The target is an AsnC/Lrp ligand binding domain-containing transcription regulator from an Actinomycetota bacterium, possibly just one domain of it. Its site consists of a helix and a neighbouring strand that runs into a loop.

Target sequence: MKAYILINAGLGIVSDVLDDLRKIDEIKSANSTIGPYDIIALIESSDLSSLGNTIVQKIQKVPGVSKTLTCMIIE

Starting minibinder, 80 residues: SDIDKDFDSLFDAFMFAVESALEIIKEVRRLFAKGDHADRYYRLKFKYKGQPVVVEIDVVRGKIDVEITGPYNMYVKIVN

Folding the sequences together gives this model.
């Protein structure tokens, strides 16, 4: 199960947020972007419950993460 | 339709929103398999800590677009 998550970070801390995001096992890649969001990350999880836990309990608790948009991919 | 549920857990609200959307997607795909490709719109609303969470499914020209909006960074799109 795949999702792309768009992440906004606090002013001047995008690099710190990227470092923290990259410690999360379910995040396969995380990169800064140019646009309305600061970061795009690729998440892979075994099931919906694991995906929800990654988003709610891990990503959204990273210091400096403000706004997120999750783009879930279903087959 | 308005659902009389108010979740205290962000995880529970997230799971309910997404699972509800997936059940609607399953029904729409069943209709597609029978040759019914009519345009449709579904809207569910419930609460998380007293704030609205809205699930919207828009079926237009055989495409299903799902958007979940809510408080506390609860923004989800589902792509198929």
């Amino acid at each position: 199960m795949k999702a792309y998550i768009l992440i906004n970070a606090g002013l001047g801390i995008v690099s710190d947020v990227l470092d923290d995001l990259r410690k999360i096992d379910e995040i396969k890649s995380a990169n800064s972007t140019i646009g309305p969001y600061d970061i795009i990350a690729l998440i892979e999880s075994s099931d919906l419950s694991s995906l929800g836990n990654t988003i709610v309990q891990k990503i959204q608790k990273v210091p400096g993460v403000s706004k997120t948009l999750t783009c879930m991919i279903i087959e | 339709s308005d659902i009389d549920k108010d979740f205290d857990s962000l995880f529970d609200a997230f799971m309910f929103a997404v699972e509800s959307a997936l059940e609607i997607i399953k029904e729409v795909r069943r209709l597609f398999a029978k040759g019914d490709h009519a345009d449709r719109y579904y809207r569910l609303k419930f609460k998380y800590k007293g704030q609205p969470v809205v699930v919207e499914i828009d079926v237009v020209r055989g495409k299903i677009d799902v958007e979940i909006t809510g408080p506390y960074n609860m923004y989800v799109k589902i792509v198929n």

The binder's first helix lies against the target helix, from L48 to V56, and reaches target M72 and I74. Its fourth strand pairs with the target backbone at T70, M72 and I74. All structures and binding outcomes here are computed, and none has been measured. Each mutant is made from, and compared with, the working design, meaning the best so far.

## Mutant 1

What does F11T do in the binder's first helix?

Prediction: Predicted affinity is much lower. F11 rests against target G52 and N53, and the threonine mutant has no reliable pose. Glycine leaves the target's helix backbone exposed, and threonine is probably too short to cover it as a ring does.

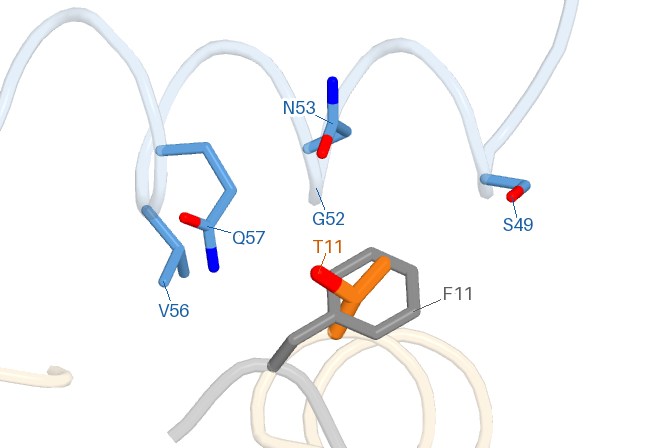
F11T near target G52 and N53, with the old side chain gray, the new one orange and target residues blue. Each close-up shows one of several predicted models, with close polar atoms joined by dashes; some don't hold up in repeat predictions, and the text doesn't count them.

## Mutant 2

How does F14Y, a turn further along, fare?

Prediction: The edit is predicted to be harmful. F14 contacts target G52, I55 and V56, whereas the mutant cannot be placed with confidence. This nonpolar patch may offer a buried hydroxyl no partner.

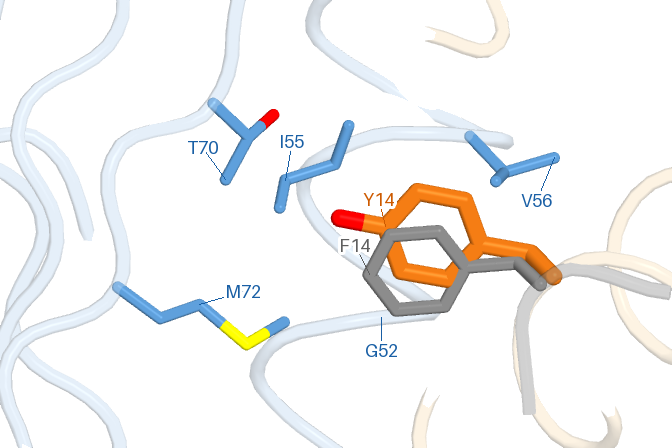
F14Y near target G52, I55 and V56.

## Mutant 3

What follows from N80Q at the binder's C-terminus?

Prediction: Predicted affinity is much higher, and this becomes the working design. Both amide side chains touch target I74, while binder L22 loses its contact there. Glutamine's extra length may fit better, but the contacts do not explain so large a gain.

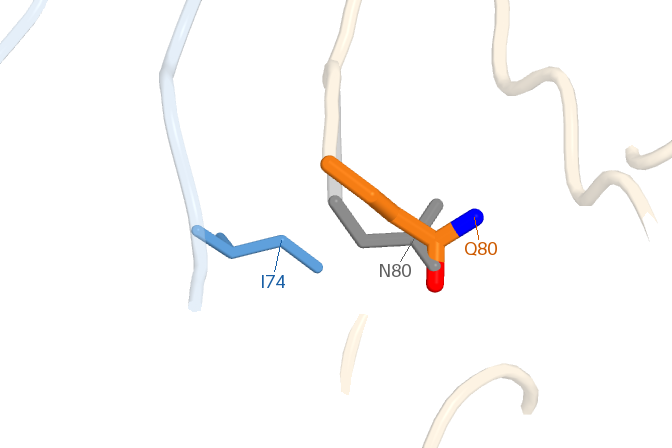
N80Q beside target I74.

## Mutant 4

Does Y72E, in the loop before the binder's fourth strand, matter?

Prediction: It is predicted to be beneficial and is carried forward. Both the aromatic and the acidic residue only graze target Q60, leaving the cause unclear.

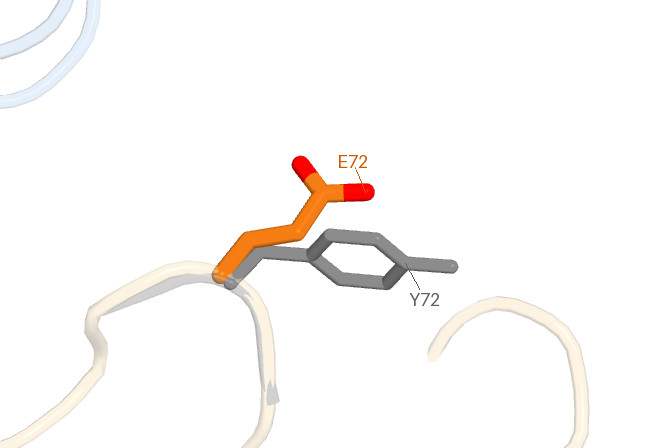
Y72E, with no target residue close enough to draw.

## Mutant 5

What is the combined effect of F11Y/A33E/G70L?

Prediction: Predicted affinity is higher, and all three edits join the working design. Y11 still covers target G52 and N53, reaches V56, and hydrogen-bonds to the side chain and backbone of S49. Binder positions 33 (first helix) and 70 (third strand) have no lasting target contact before or after.

Elsewhere, binder M74 and the E72 backbone engage target Q60, and binder N73 trades its earlier contacts with target T68 for backbone pairing. The tyrosine hydroxyl is a plausible contributor, but no edit can be credited alone.

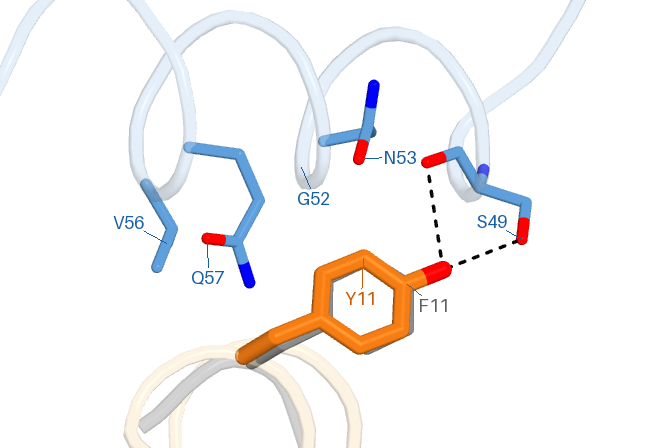
F11Y near target S49, G52, N53 and V56.

## Mutant 6

How does the binder's fourth strand respond to K77Q?

Prediction: The edit is predicted to be neutral and is not kept. Glutamine, like lysine, touches target L69 and pairs through its backbone with T70 and M72, so the positive charge appears dispensable.

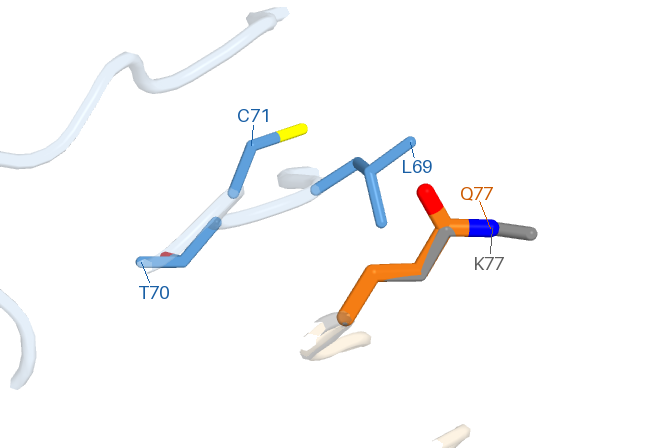
K77Q near target L69, T70 and C71.

## Mutant 7

What happens when E72Y restores the binder's original loop residue?

Prediction: Predicted affinity is about the same, and E72 stays. Either residue bonds to target Q60 through its own backbone, which may be why the earlier preference for glutamate does not reappear in this background.

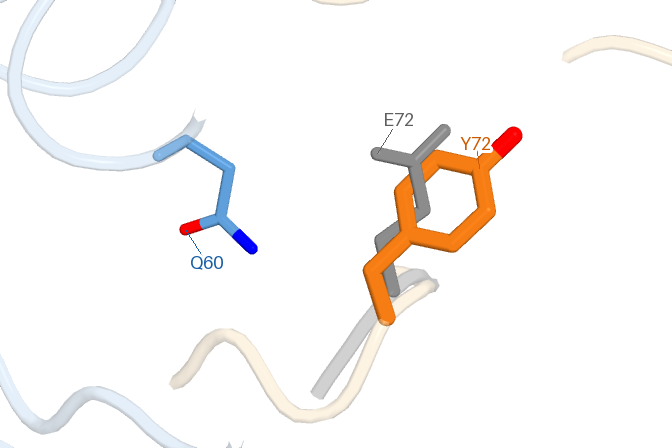
E72Y beside target Q60.

## Mutant 8

What does L10Y/I25V/Y75V do across the binder's helix and fourth strand?

Prediction: The combination is predicted to be deleterious. Y10 keeps leucine's contact with target V56, but V25 only brushes target I74, where isoleucine sat snugly. V75 retains backbone pairing and contact with target L69 while losing K67. Binder M74 gains a contact with target I55. The smaller valines may cost packing, though the edits are not tested separately.

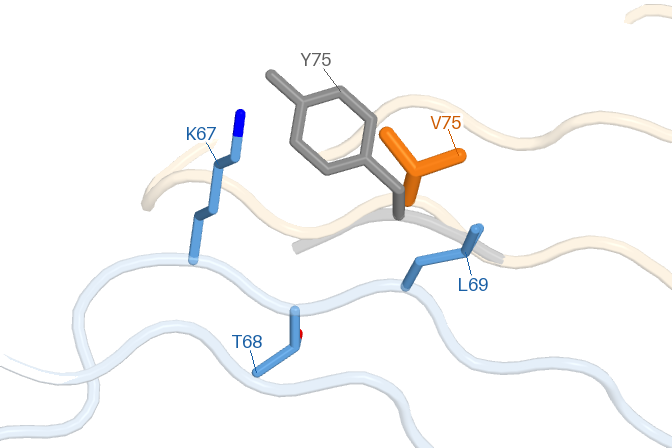
Y75V near target K67, T68 and L69.

## Mutant 9

How does V76K fare in the binder's pairing strand?

Prediction: Predicted affinity is far lower. V76 sits against target T70 and M72, and no dependable pose emerges with lysine. A long, charged side chain probably fits poorly in this sheltered space.

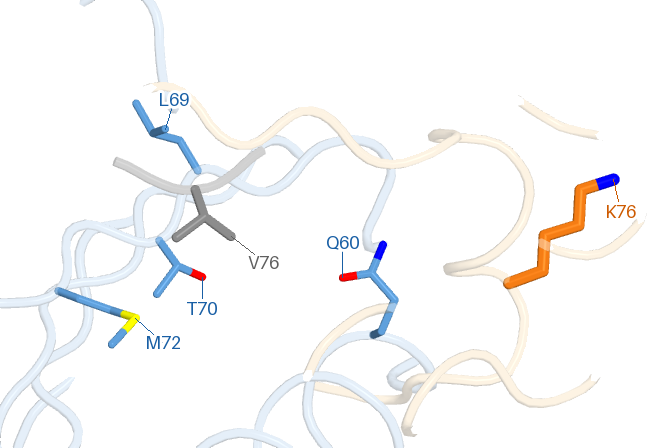
V76K near target Q60, L69, T70 and M72.

## Mutant 10

What about K77V, next along the strand?

Prediction: It is predicted to be harmless, without improving on the working design. Valine preserves the backbone pairing and the contact with target L69, and adds one with C71. An extra contact need not raise predicted affinity.

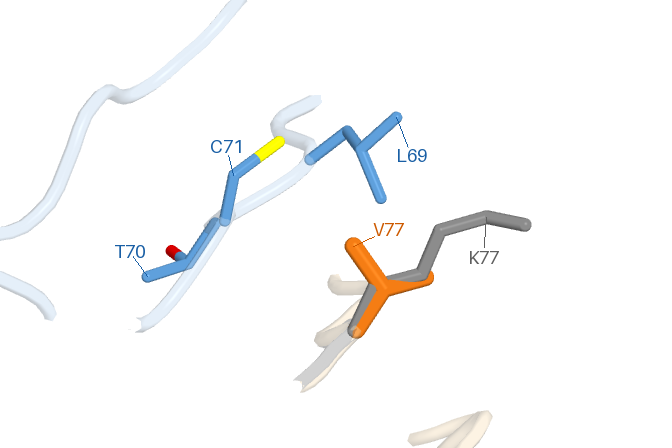
K77V near target L69, T70 and C71.

## Mutant 11

What does N73D change in the binder's loop?

Prediction: The edit is predicted to be very harmful. N73 hydrogen-bonds to the backbone of target S66, touches K67 and pairs with T68. D73 holds no steady contact, the binder shifts, and binder E72 loses its bond to target Q60. Asparagine's side chain can donate a hydrogen bond to a backbone carbonyl and aspartate's cannot, which may explain the loss.

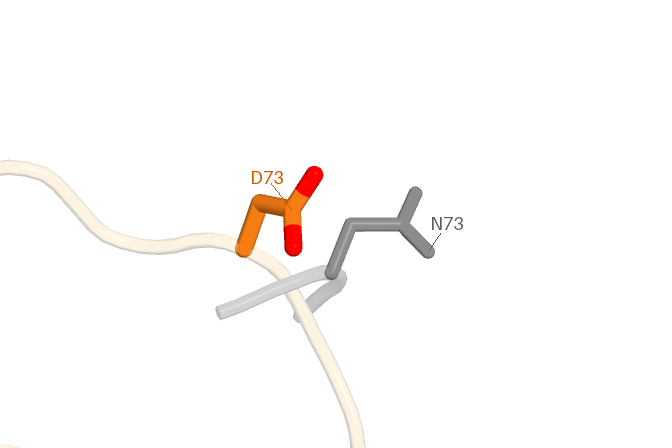
N73D, with no target residue close enough to draw.

## Mutant 12

How do the edits L10W/M15Q/Q80I act together?

Prediction: Predicted affinity is much lower. Binder L10 contacts target V56, M15 contacts target L48 and S49, and Q80 contacts target I74, but the mutant has no trustworthy pose. Added bulk, added polarity or the lost terminal amide could each be responsible.

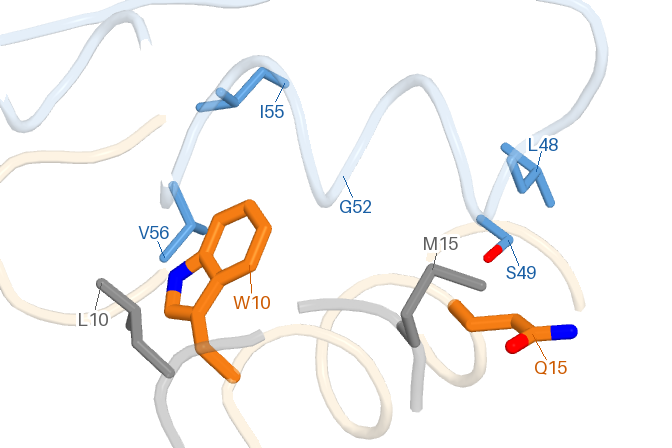
L10W and M15Q near target L48, S49 and V56.

## Mutant 13

Does V79L, at the end of the binder's fourth strand, make a difference?

Prediction: Predicted affinity is essentially unchanged, so V79 stays. Both residues bond through the backbone to target M72 and I74, which seems to ask little of the side chain.

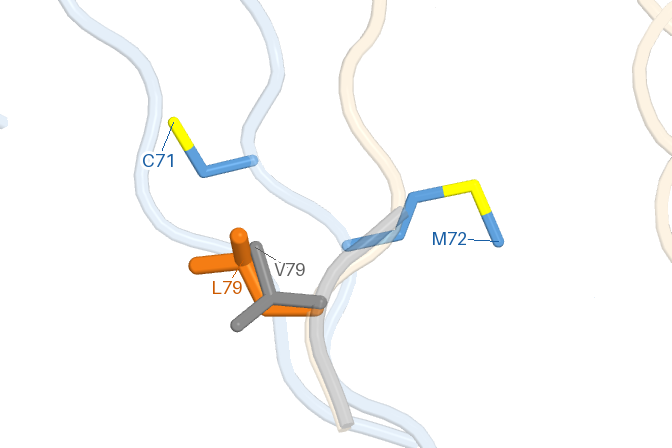
V79L near target C71 and M72.

## Mutant 14

What is the effect of L10E in the binder's helix?

Prediction: It is predicted to be strongly deleterious. L10 makes a hydrophobic contact with target V56, and with glutamate the binder's placement becomes uncertain. Putting a charge against valine probably costs hydration without compensation.

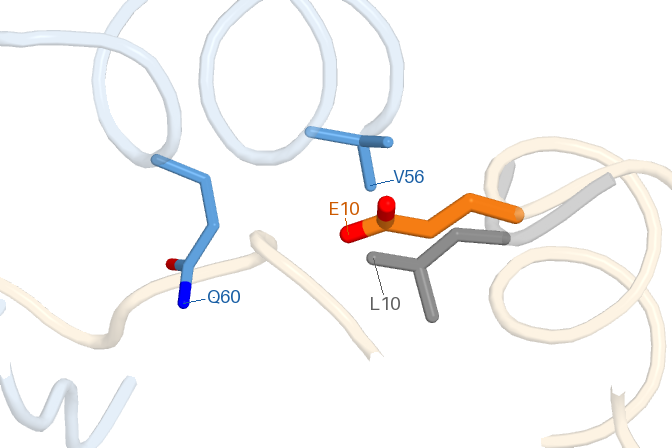
L10E near target V56 and Q60.

## Mutant 15

What results from F14A/V18K/N73D in the binder's helix and loop?

Prediction: Predicted affinity is far lower. No reliable pose remains to show what replaces F14 on the target helix, V18 on target L48 and M72, or N73 on the target strand. N73D is already predicted to be very harmful alone, so the cost of the other edits is unknown.

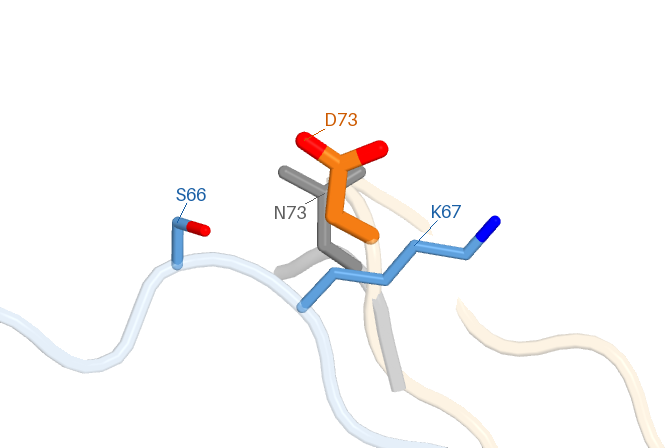
N73D near target S66 and K67.

## Mutant 16

How does the binder's fourth strand take V76Y?

Prediction: This edit is predicted to be highly deleterious. Tyrosine touches target T70 and M72 as valine does, but binder V18 loses contact with M72. The ring may crowd the space where the binder's helix and strand meet the target.

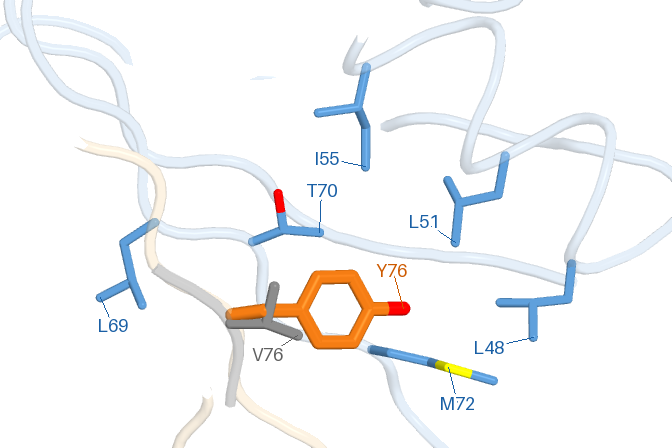
V76Y near target L48, I55, T70 and M72.

## Mutant 17

What does K26E do further along the binder's helix?

Prediction: Predicted affinity is much lower. Neither residue steadily touches the target, yet binder R29 and N73 lose their hydrogen bonds to the backbones of target E75 and S66, respectively. The charge reversal may act indirectly, perhaps by repelling the target's acidic end or diverting R29.

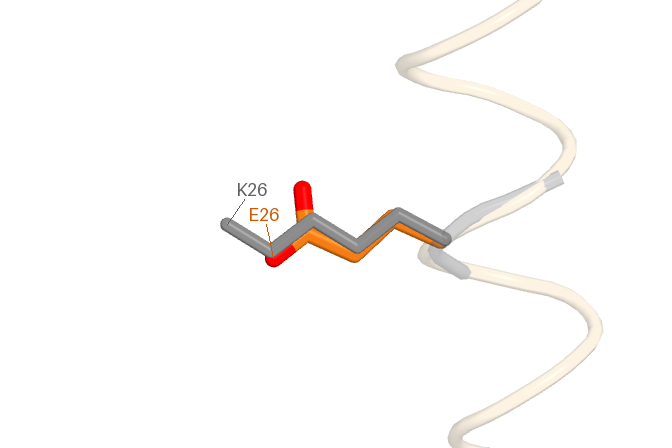
K26E, with no target residue close enough to draw.

## Mutant 18

How does V79W fare in the binder's strand?

Prediction: It is predicted to be neutral and is not adopted. Tryptophan keeps the backbone pairing and adds contact with target C71, while binder N73 loses its bond to target S66. The position appears to have room to spare.

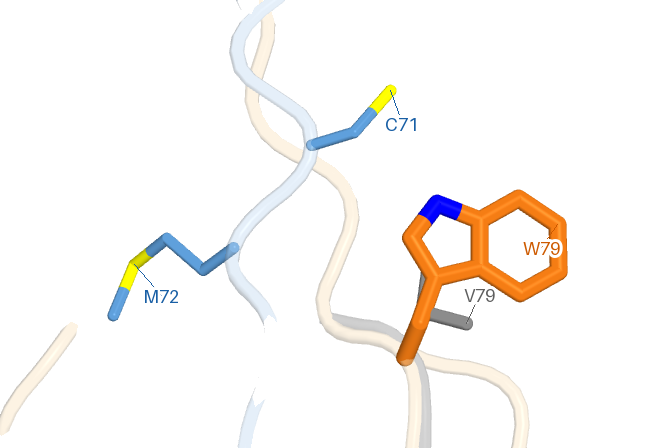
V79W near target C71 and M72.

## Mutant 19

What happens with V76A in the same strand?

Prediction: The edit is predicted to be harmless, and V76 stays. Alanine only skims target L69 and T70 and gives up valine's contact with M72, while binder M74 gains one with target V56. Avoiding bulk seems to matter more here than filling the space.

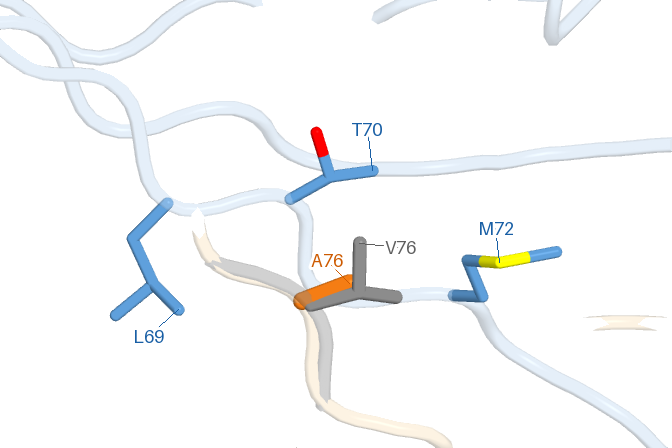
V76A near target L69, T70 and M72.

## The resulting design

The best design is mutant 5, which carries F11Y/A33E/G70L/Y72E/N80Q. Its predicted affinity is much higher than the starting design's, and its interface is modelled with confidence.

Final sequence: SDIDKDFDSLYDAFMFAVESALEIIKEVRRLFEKGDHADRYYRLKFKYKGQPVVVEIDVVRGKIDVEITLPENMYVKIVQ

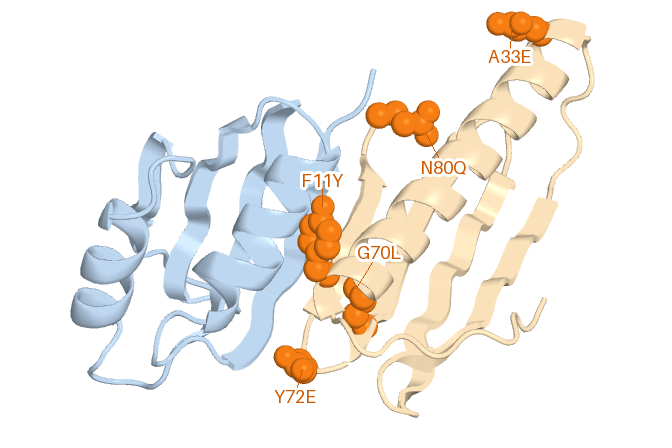
The final complex, with the target pale blue, the binder pale orange and side chains that differ from the start as orange spheres.

## What this target wants

The predictions favor a binder helix with a largely nonpolar face: L10, F14, M15 and V18 against the target helix and M72, and L22 and I25 against target I74. Binder position 11 suits an aromatic ring, with tyrosine also bonding to target S49, while position 14 prefers phenylalanine to tyrosine.

They also favor backbone pairing from binder positions 73, 75, 77 and 79 to target T68, T70, M72 and I74. In the binder, 77 and 79 accept every side chain tried, 76 suits a small nonpolar one, and 73 prefers asparagine to aspartate. Glutamine is favored over asparagine at 80.

The binder changes they argue against are a negative charge at 10, 26 or 73, threonine in place of the ring at 11, and a long or bulky side chain at 76.